Study Questions: Fitting a Small Helical Binder to Bacterial Thioredoxin

The target is thioredoxin from bacteria, a small protein that helps keep other proteins' disulfide bonds reduced. The binder is a minibinder of 84 residues, built mostly of helices joined by loops. In each problem below, one or two side chains change on the current lead, meaning the best design so far. A variant that improves on the lead replaces it; otherwise the lead stays as it is. Structures and verdicts alike come from computation, and nothing here has been measured at the bench.

Target sequence: MTTQDLTAAQFNDTVNGNDMVLVDFWASWCGPCRAFAPTFKAASENHPDVVFAKVDTEAEQELAAAAQIRSIPTLMAFKKGKLLFNQPGALPPAALEDLVQQLKAYEFDEATEV
Starting binder sequence: GKSLAEKLIDPKDIIEFVRLRREGKYKEAEKIPERLRKKFKGVLILYKDLYDYFRRIAKKEFPDISETEVMLNHLAFFIILQQQ

Here is the predicted structure of the unmutated complex.
């Protein structure tokens, strides 16, 4: 499974229903977003256990506003429903790989009703 | 037992947040999770637990609220609450 498009209707089910989710907020007019897309796609092919989701901020303007997206691209990472990474800017391939490895290695004391 | 979100967030704050956003008072609404953030410093709240709680309160108080509106309000609340 490669990248998937994510809408407002699917956002909560995706974040809540998957162990690890990365979300790339992008737009077609955004040059750095287009330059990042191949890097994000390649990572998705190397990590089938992680959901790589893309939000088109032009199509999902209310979702982007609710997420406080101020610039694009912005990358978010969730693990077990906790937001662990939220930064504007594209990542080079090595940095994105490092982020994914850190996400996989991250351990909660108690991932319960806390 | 109750989630941490249920223990630390008064339903009245959720209700007022949604009401203010419905009235277009976004800056006023943002102050609510900003005030609460101090109680959650160093605490990670599960997105699902806050969503389940938020949804239950919002649907009770605003019976015709759509699932999309609940999601958008919850996301806005969650993001502001988790900001450093």
């Amino acid at each position: 499974m490669t990248t998937q498009d994510l809408t407002a209707a699917q956002f909560n089910d995706t974040v809540n229903g998957n162990d690890m989710v990365l979300v790339d907020f992008w737009a077609s007019w955004c040059g750095p977003c287009r330059a990042f897309a191949p890097t994000f796609k390649a990572a998705s092919e190397n990590h089938p256990d992680v959901v790589f989701a893309k939000v088109d901020t032009e199509a999902e303007q209310e979702l982007a506003a609710a997420a406080q997206i101020r610039s694009i691209p912005t990358l978010m990472a969730f693990k077990k429903g906790k937001l662990l990474f939220n930064q504007p800017g594209a990542l080079p391939p090595a940095a994105l790989e490092d982020l994914v490895q850190q996400l996989k290695a991250y351990e909660f004391d108690e991932a319960t009703e806390v | 037992g109750k989630s941490l979100a249920e223990k630390l967030i008064d339903p009245k704050d959720i209700i007022e947040f949604v009401r203010l956003r419905r009235e277009g008072k976004y800056k006023e609404a943002e102050k609510i999770p900003e005030r609460l953030r101090k109680k959650f410093k160093g605490v990670l709240i599960l997105y699902k637990d806050l969503y389940d709680y938020f949804r239950r309160i919002a649907k009770k108080e605003f019976p015709d609220i759509s699932e999309t509106e609940v999601m958008l309000n919850h996301l806005a609340f969650f993001i502001i609450l988790q900001q450093q």

The starting design has no confident predicted placement on thioredoxin, so none of its contacts can be trusted. It is the first current lead.

Problem: Asp52 lies in helix 4 of the binder. The swap D52N removes its negative charge and changes its shape very little. What happens to the predicted interaction?

Solution: The modelled interaction gets much stronger, and D52N becomes the current lead. The contacts don't say why. The start offers no reliable pose for comparison, and in the new model Asn52 has no steady contact with the target. Any benefit from losing the charge must be indirect, and its route is unknown.

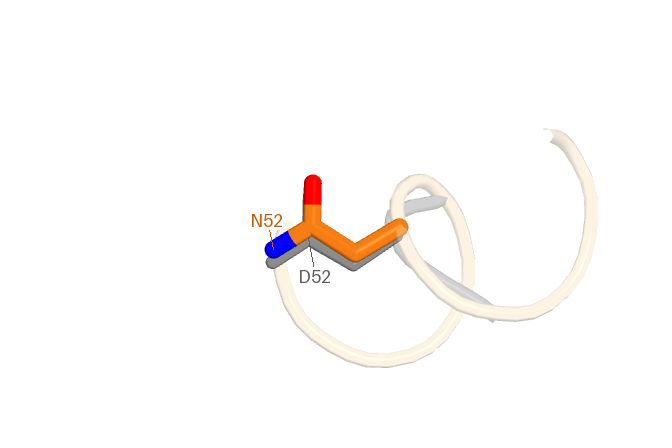
Close-up of D52N on the binder, with the old side chain in gray and the new one in orange; no target residue is close enough to be drawn. Each close-up shows one of several predicted models, with close polar atoms joined by dashes; a bond that most other predictions lack is treated as absent in the text.

Problem: Two leucines become phenylalanines together: L44F in a loop and L75F in helix 5. Does more aromatic surface help?

Solution: The pair is strongly disfavored by the calculation, so the current lead stands. In the lead, Leu44 lies against the target's Lys82, while Leu75 nestles among the target's Phe11, Ala66 and Ala67. With both swaps the confident placement disappears. Phenylalanine is bulkier than leucine and may fit poorly at one site or both, but this variant can't say which.

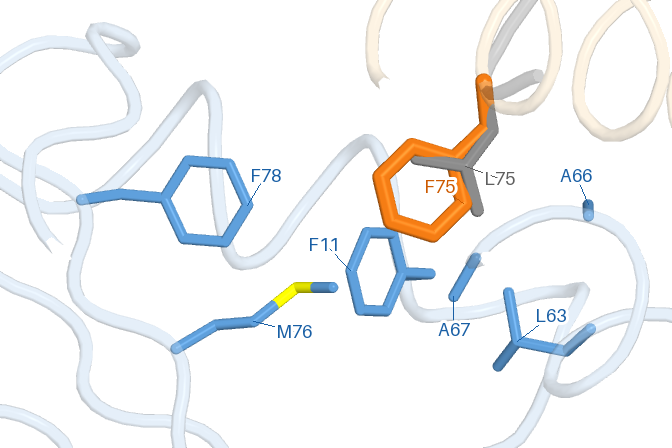
Close-up of L75F, with the target's Phe11, Leu63, Ala66, Ala67, Met76 and Phe78 drawn.

Problem: Leu46 sits in the loop just before helix 4. The swap L46D trades a greasy side chain for a negatively charged one. Is that a gain or a loss?

Solution: L46D outperforms the current lead in silico by a wide margin and takes its place. Leu46 only grazes the target's Lys80 and Gly81; Asp46 touches both just as lightly and reaches Lys82 too. A negative charge probably suits a spot beside two lysines better than a greasy group does. Elsewhere, the binder's Phe78 now stacks against the target's own Phe78, although Tyr47 and Met71 give up a few contacts.

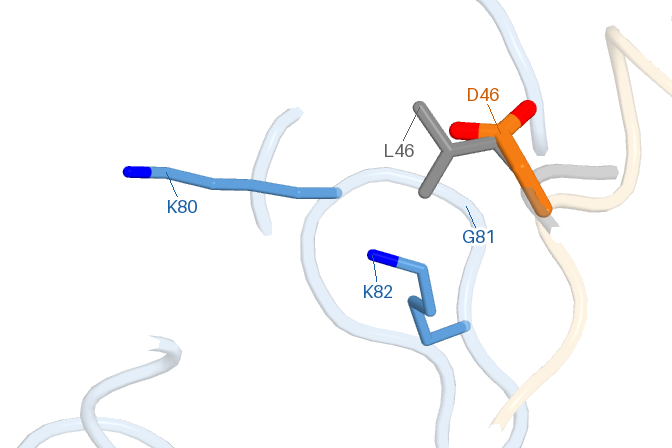
Close-up of L46D, with the target's Lys80, Gly81 and Lys82 drawn.

Problem: E30I in helix 3 replaces a charge with a greasy branch, and M71G in helix 5 removes a long side chain entirely. How does this double variant fare?

Solution: Predicted affinity is far lower, and the current lead is kept. Glu30 had only a light touch on the target's Gln68 and Arg70, which Ile30 loses. Met71 had packed against Ala8 of the target; Gly71 offers only a hydrogen bond from its backbone to Asn12. Nearby, Leu72 also loses Ala66. The lost greasy surface at 71 is a plausible cause, but the two swaps are not separated.

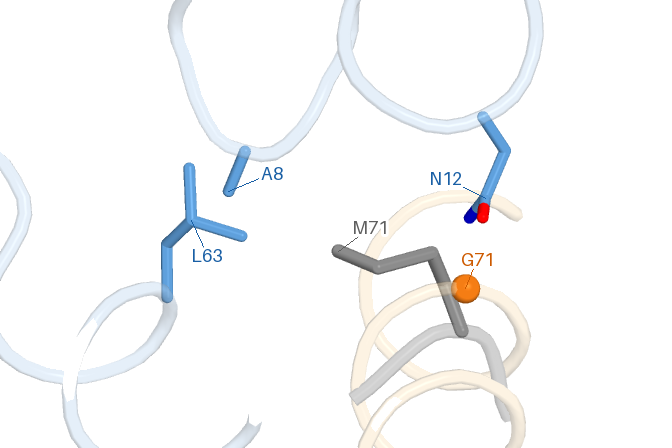
Close-up of M71G, with the target's Ala8, Asn12 and Leu63 drawn.

Problem: Tyr47 is in helix 4. Y47V replaces its ring and hydroxyl with a small greasy side chain. Can valine do the job?

Solution: No; the modelled interaction gets much weaker, and Tyr47 stays in the current lead. Tyr47 packs on the target's Phe11, Asn12, Val15 and Gly81, and it hydrogen-bonds to Asn12 and, backbone to backbone, to Gly81. With valine, no confident placement remains. Valine is smaller and has no hydroxyl, so it probably cannot replace that mix of contacts.

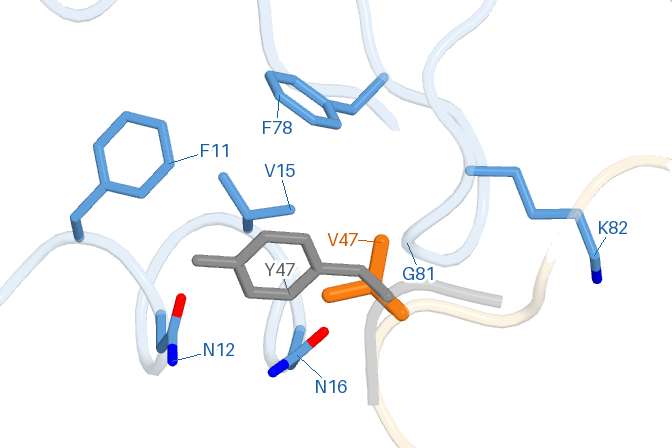
Close-up of Y47V, with the target's Phe11, Asn12, Val15, Asn16, Phe78, Gly81 and Lys82 drawn.

Problem: E30D shortens an acid in helix 3, while F78I, near the end of helix 5, exchanges an aromatic ring for a branched chain. What does the pair do?

Solution: It underperforms in silico by a large margin, leaving the current lead unchanged. The binder's Phe78 packs on Phe78 and Leu83 of the target, and Ile78 has no steady contact at all. Asp30 still brushes Gln68 but no longer Arg70. Losing the aromatic ring looks like the heavier cost, though this variant alone cannot prove it.

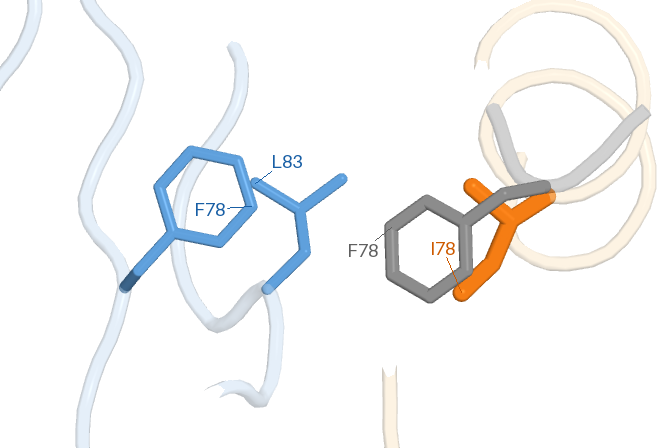
Close-up of F78I, with the target's Phe78 and Leu83 drawn.

Problem: Leu72 is in helix 5, close to an acidic residue of the target. L72K puts a positive charge there. Does the charge pay off?

Solution: The swap is strongly disfavored by the calculation, and the current lead holds. Leu72 packs on the target's Glu62 and Ala66. Lys72 keeps Ala66 and even forms a salt bridge with Glu62, yet the result is far worse. A greasy side chain seems to be worth more here than the added charge pair.

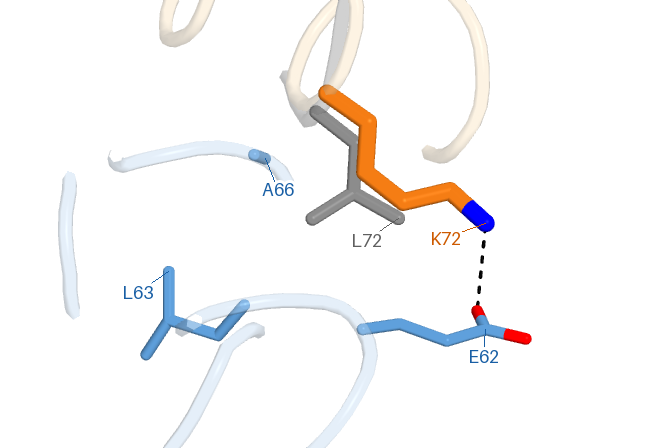
Close-up of L72K, with the target's Glu62, Leu63 and Ala66 drawn.

Problem: E30D returns, now paired with V43L, which adds a little bulk in a loop. Is there any change?

Solution: Essentially none; predicted affinity is about level, so the current lead is retained. Asp30 keeps its faint touch on Gln68 and drops Arg70, while Leu43 loses the slight contact Val43 had with Val114. Both positions sit at the margin of the interface. The result also suggests that E30D was not the main trouble when it was paired with F78I.

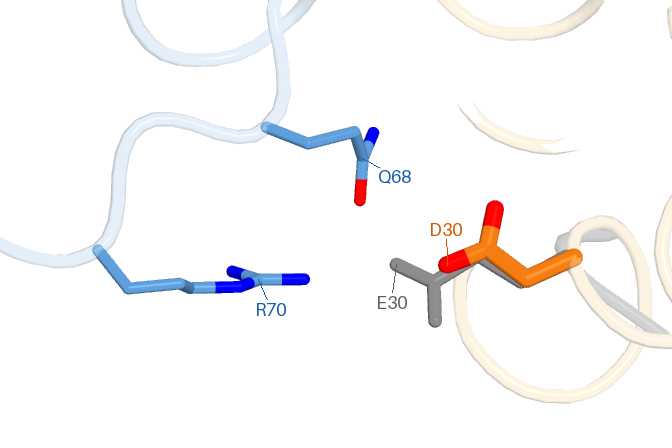
Close-up of E30D, with the target's Gln68 and Arg70 drawn.

Problem: T68K and I80L both fall in helix 5. The first brings in a positive charge, and the second moves the branch of a greasy side chain. Do they help together?

Solution: Yes; the pair is favored by the calculation, a plain gain, and both swaps enter the current lead. Thr68 had no steady contact, whereas Lys68 forms a salt bridge with the target's Glu62. Residue 80 packs on Gln68 of the target before and after. Asp46 also now pairs with Lys82. The new charge pair is a reasonable explanation, but the swaps came together and neither can claim the credit.

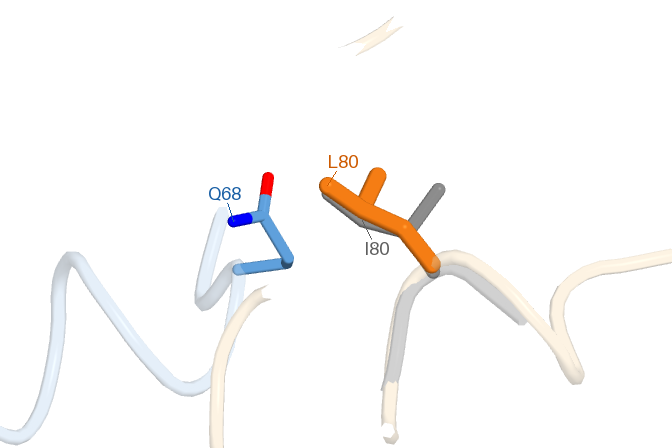
Close-up of I80L, with the target's Gln68 drawn.

Problem: Leu75 is changed again, this time alone and to tyrosine: L75Y. Does a larger, partly polar ring fit?

Solution: The modelled interaction gets weaker, so the current lead keeps its leucine. Tyr75 still packs on Phe11, Ala66 and Ala67 and even adds Leu63, but the neighboring Leu72 loses Ala66. The contact list doesn't fully explain the drop; the ring's extra size may disturb the packing around it.

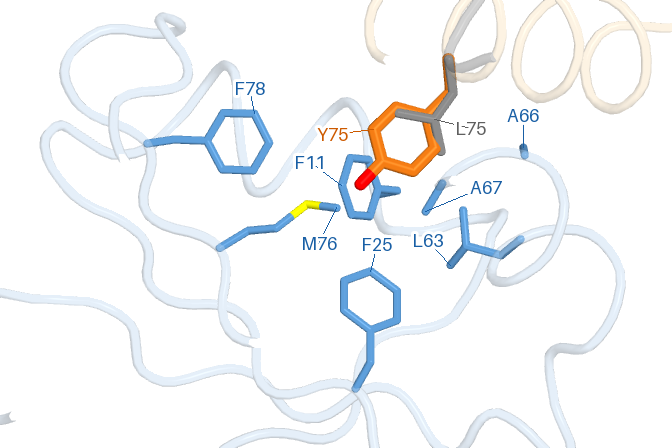
Close-up of L75Y, with the target's Phe11, Phe25, Leu63, Ala66, Ala67, Met76 and Phe78 drawn.

Problem: E30L makes residue 30 greasy, and L72A trims Leu72 to a stub. What is the combined effect?

Solution: Predicted affinity is much lower, and the current lead survives. Leu72 now packs on the target's Glu62, Leu63 and Ala66, and Ala72 keeps only a faint touch on Ala66. Leu30 loses the light contacts of Glu30. The missing bulk at 72 probably matters, although the pairing leaves some doubt.

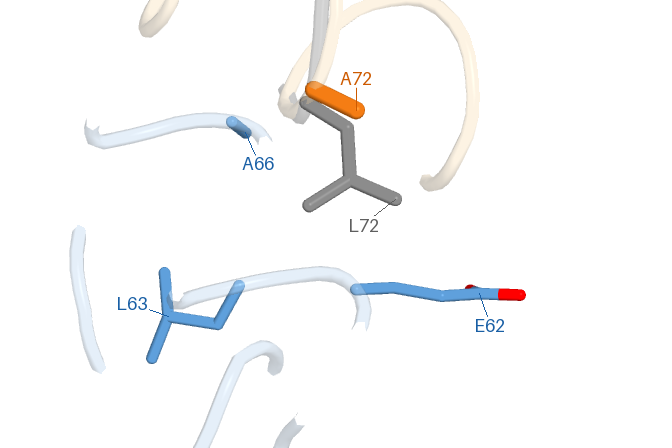
Close-up of L72A, with the target's Glu62, Leu63 and Ala66 drawn.

Problem: Y51F removes only a hydroxyl from a helix 4 residue. Is that hydroxyl needed?

Solution: Apparently not: the calculation sees no real difference, and the current lead is unchanged. Tyr51 and Phe51 both just graze the target's Asn12, so there is little contact here to win or lose.

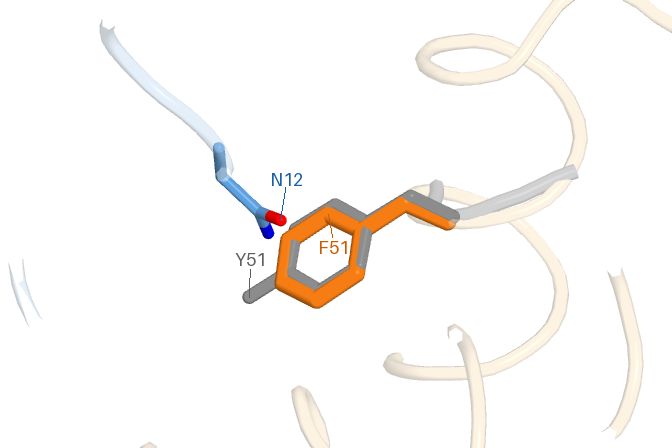
Close-up of Y51F, with the target's Asn12 drawn.

Problem: In helix 5, L72I and L80I turn two leucines into isoleucines of the same size. Does the shape of the branch matter?

Solution: The double variant underperforms in silico, and the current lead remains. Ile72 keeps Glu62 and Leu63 but loses Ala66; Ile80 still packs on Gln68. The salt bridge from Asp46 to Lys82 also goes, leaving only packing. Leucine's shape may suit the surface better, but the swaps can't be told apart.

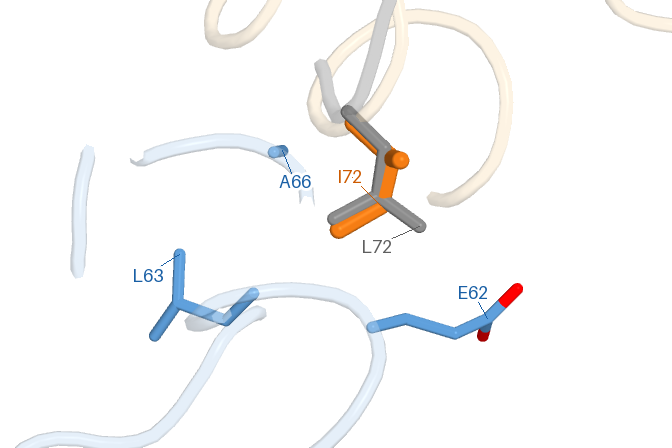
Close-up of L72I, with the target's Glu62, Leu63 and Ala66 drawn.

Problem: Y47V is tried again, now on a lead that carries Lys68 and Leu80. Does the new background rescue it?

Solution: It does not; the swap is again strongly disfavored by the calculation, and the current lead keeps Tyr47. This time the pose is readable. Val47 packs on Val15, Asn16, Phe78 and Gly81 and keeps the backbone bond to Gly81, but it loses Phe11 and both its packing and its hydrogen bond with Asn12. Asp46's salt bridge and the contact between the two Phe78 residues vanish too. Valine's small, nonpolar side chain is a likely cause.

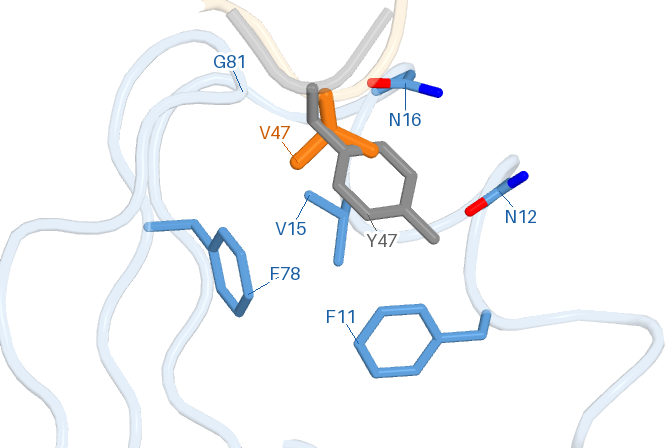
Close-up of Y47V on the later lead, with the target's Phe11, Asn12, Val15, Asn16, Phe78 and Gly81 drawn.

Problem: Ala76 is a small residue in helix 5. A76I gives it much more greasy bulk. Is bigger better?

Solution: Here it is not: predicted affinity is lower, and the current lead stays put. Ala76 packs on the target's Ala66 and shares a backbone-to-backbone hydrogen bond with it. Ile76 still packs there, but the hydrogen bond is gone, and Met71 loses Leu63. The added bulk probably prevents as close an approach.

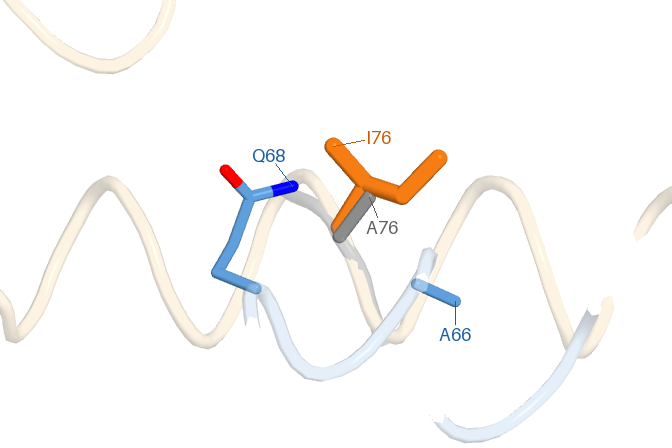
Close-up of A76I, with the target's Ala66 and Gln68 drawn.

Problem: Y51E puts a negative charge where Tyr51 was. Does a polar group do more at this spot?

Solution: The outcome is about even, so the current lead is not replaced. Glu51 hydrogen-bonds to the target's Asn12 and Asn16 and packs on Asn12, clearly more contact than Tyr51 makes. Why this brings no predicted gain is not evident from the contacts.

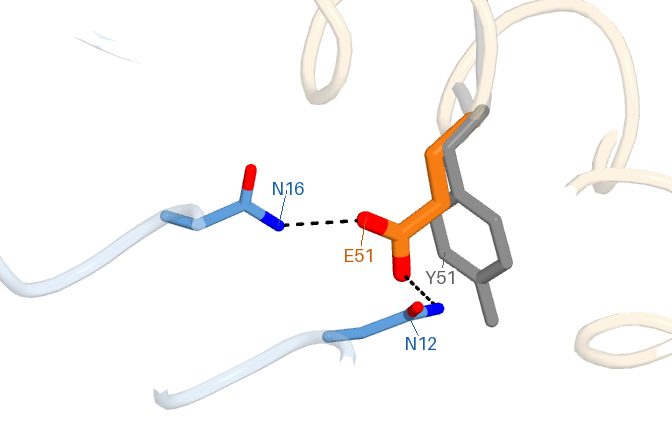
Close-up of Y51E, with the target's Asn12 and Asn16 drawn.

The best design overall is therefore the lead carrying D52N, L46D, T68K and I80L. It is predicted to be far better than the start, with a confident modelled interface.

Final binder sequence: GKSLAEKLIDPKDIIEFVRLRREGKYKEAEKIPERLRKKFKGVLIDYKDLYNYFRRIAKKEFPDISEKEVMLNHLAFFILLQQQ

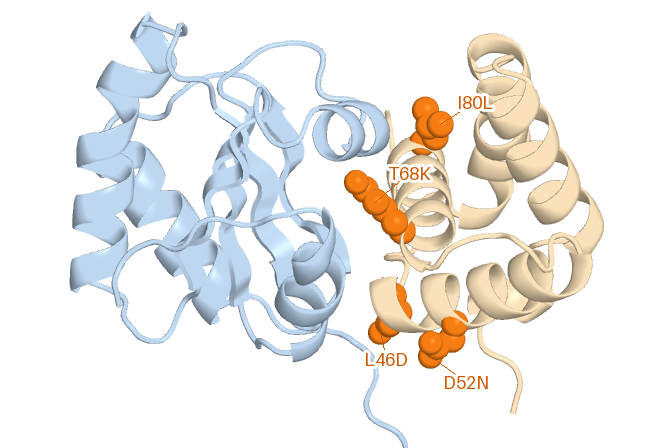
The whole final complex, with the target in pale blue, the binder in pale orange, and the side chains that differ from the start as orange spheres.

What does this target want from a binder? The predictions favor a greasy face on helix 5, set against thioredoxin's Phe11, Leu63, Ala66 and Ala67. Leucine is the best choice tried at 72, where lysine fails alone and alanine and isoleucine fail in pairs. Leucine also leads at 75, where tyrosine costs affinity in the model and phenylalanine fails alongside L44F. Position 76 favors a small alanine. Phe78 and Met71 look valuable too, though each was tested only with a partner swap.

Tyr47 is the clearest anchor: it needs both its ring and its polar reach toward Asn12, and valine fails twice. Charge seems to help at the rim, with Asp46 near Lys80 and Lys82, and perhaps Lys68 facing Glu62. Charge in place of Leu72 does not. Position 51 tolerates change, and so, it seems, does a shorter acid at 30. Asn52 is worth keeping, though its benefit remains unexplained. Above all, avoid shrinking Tyr47, putting charge into the greasy face, or crowding positions 75 and 76.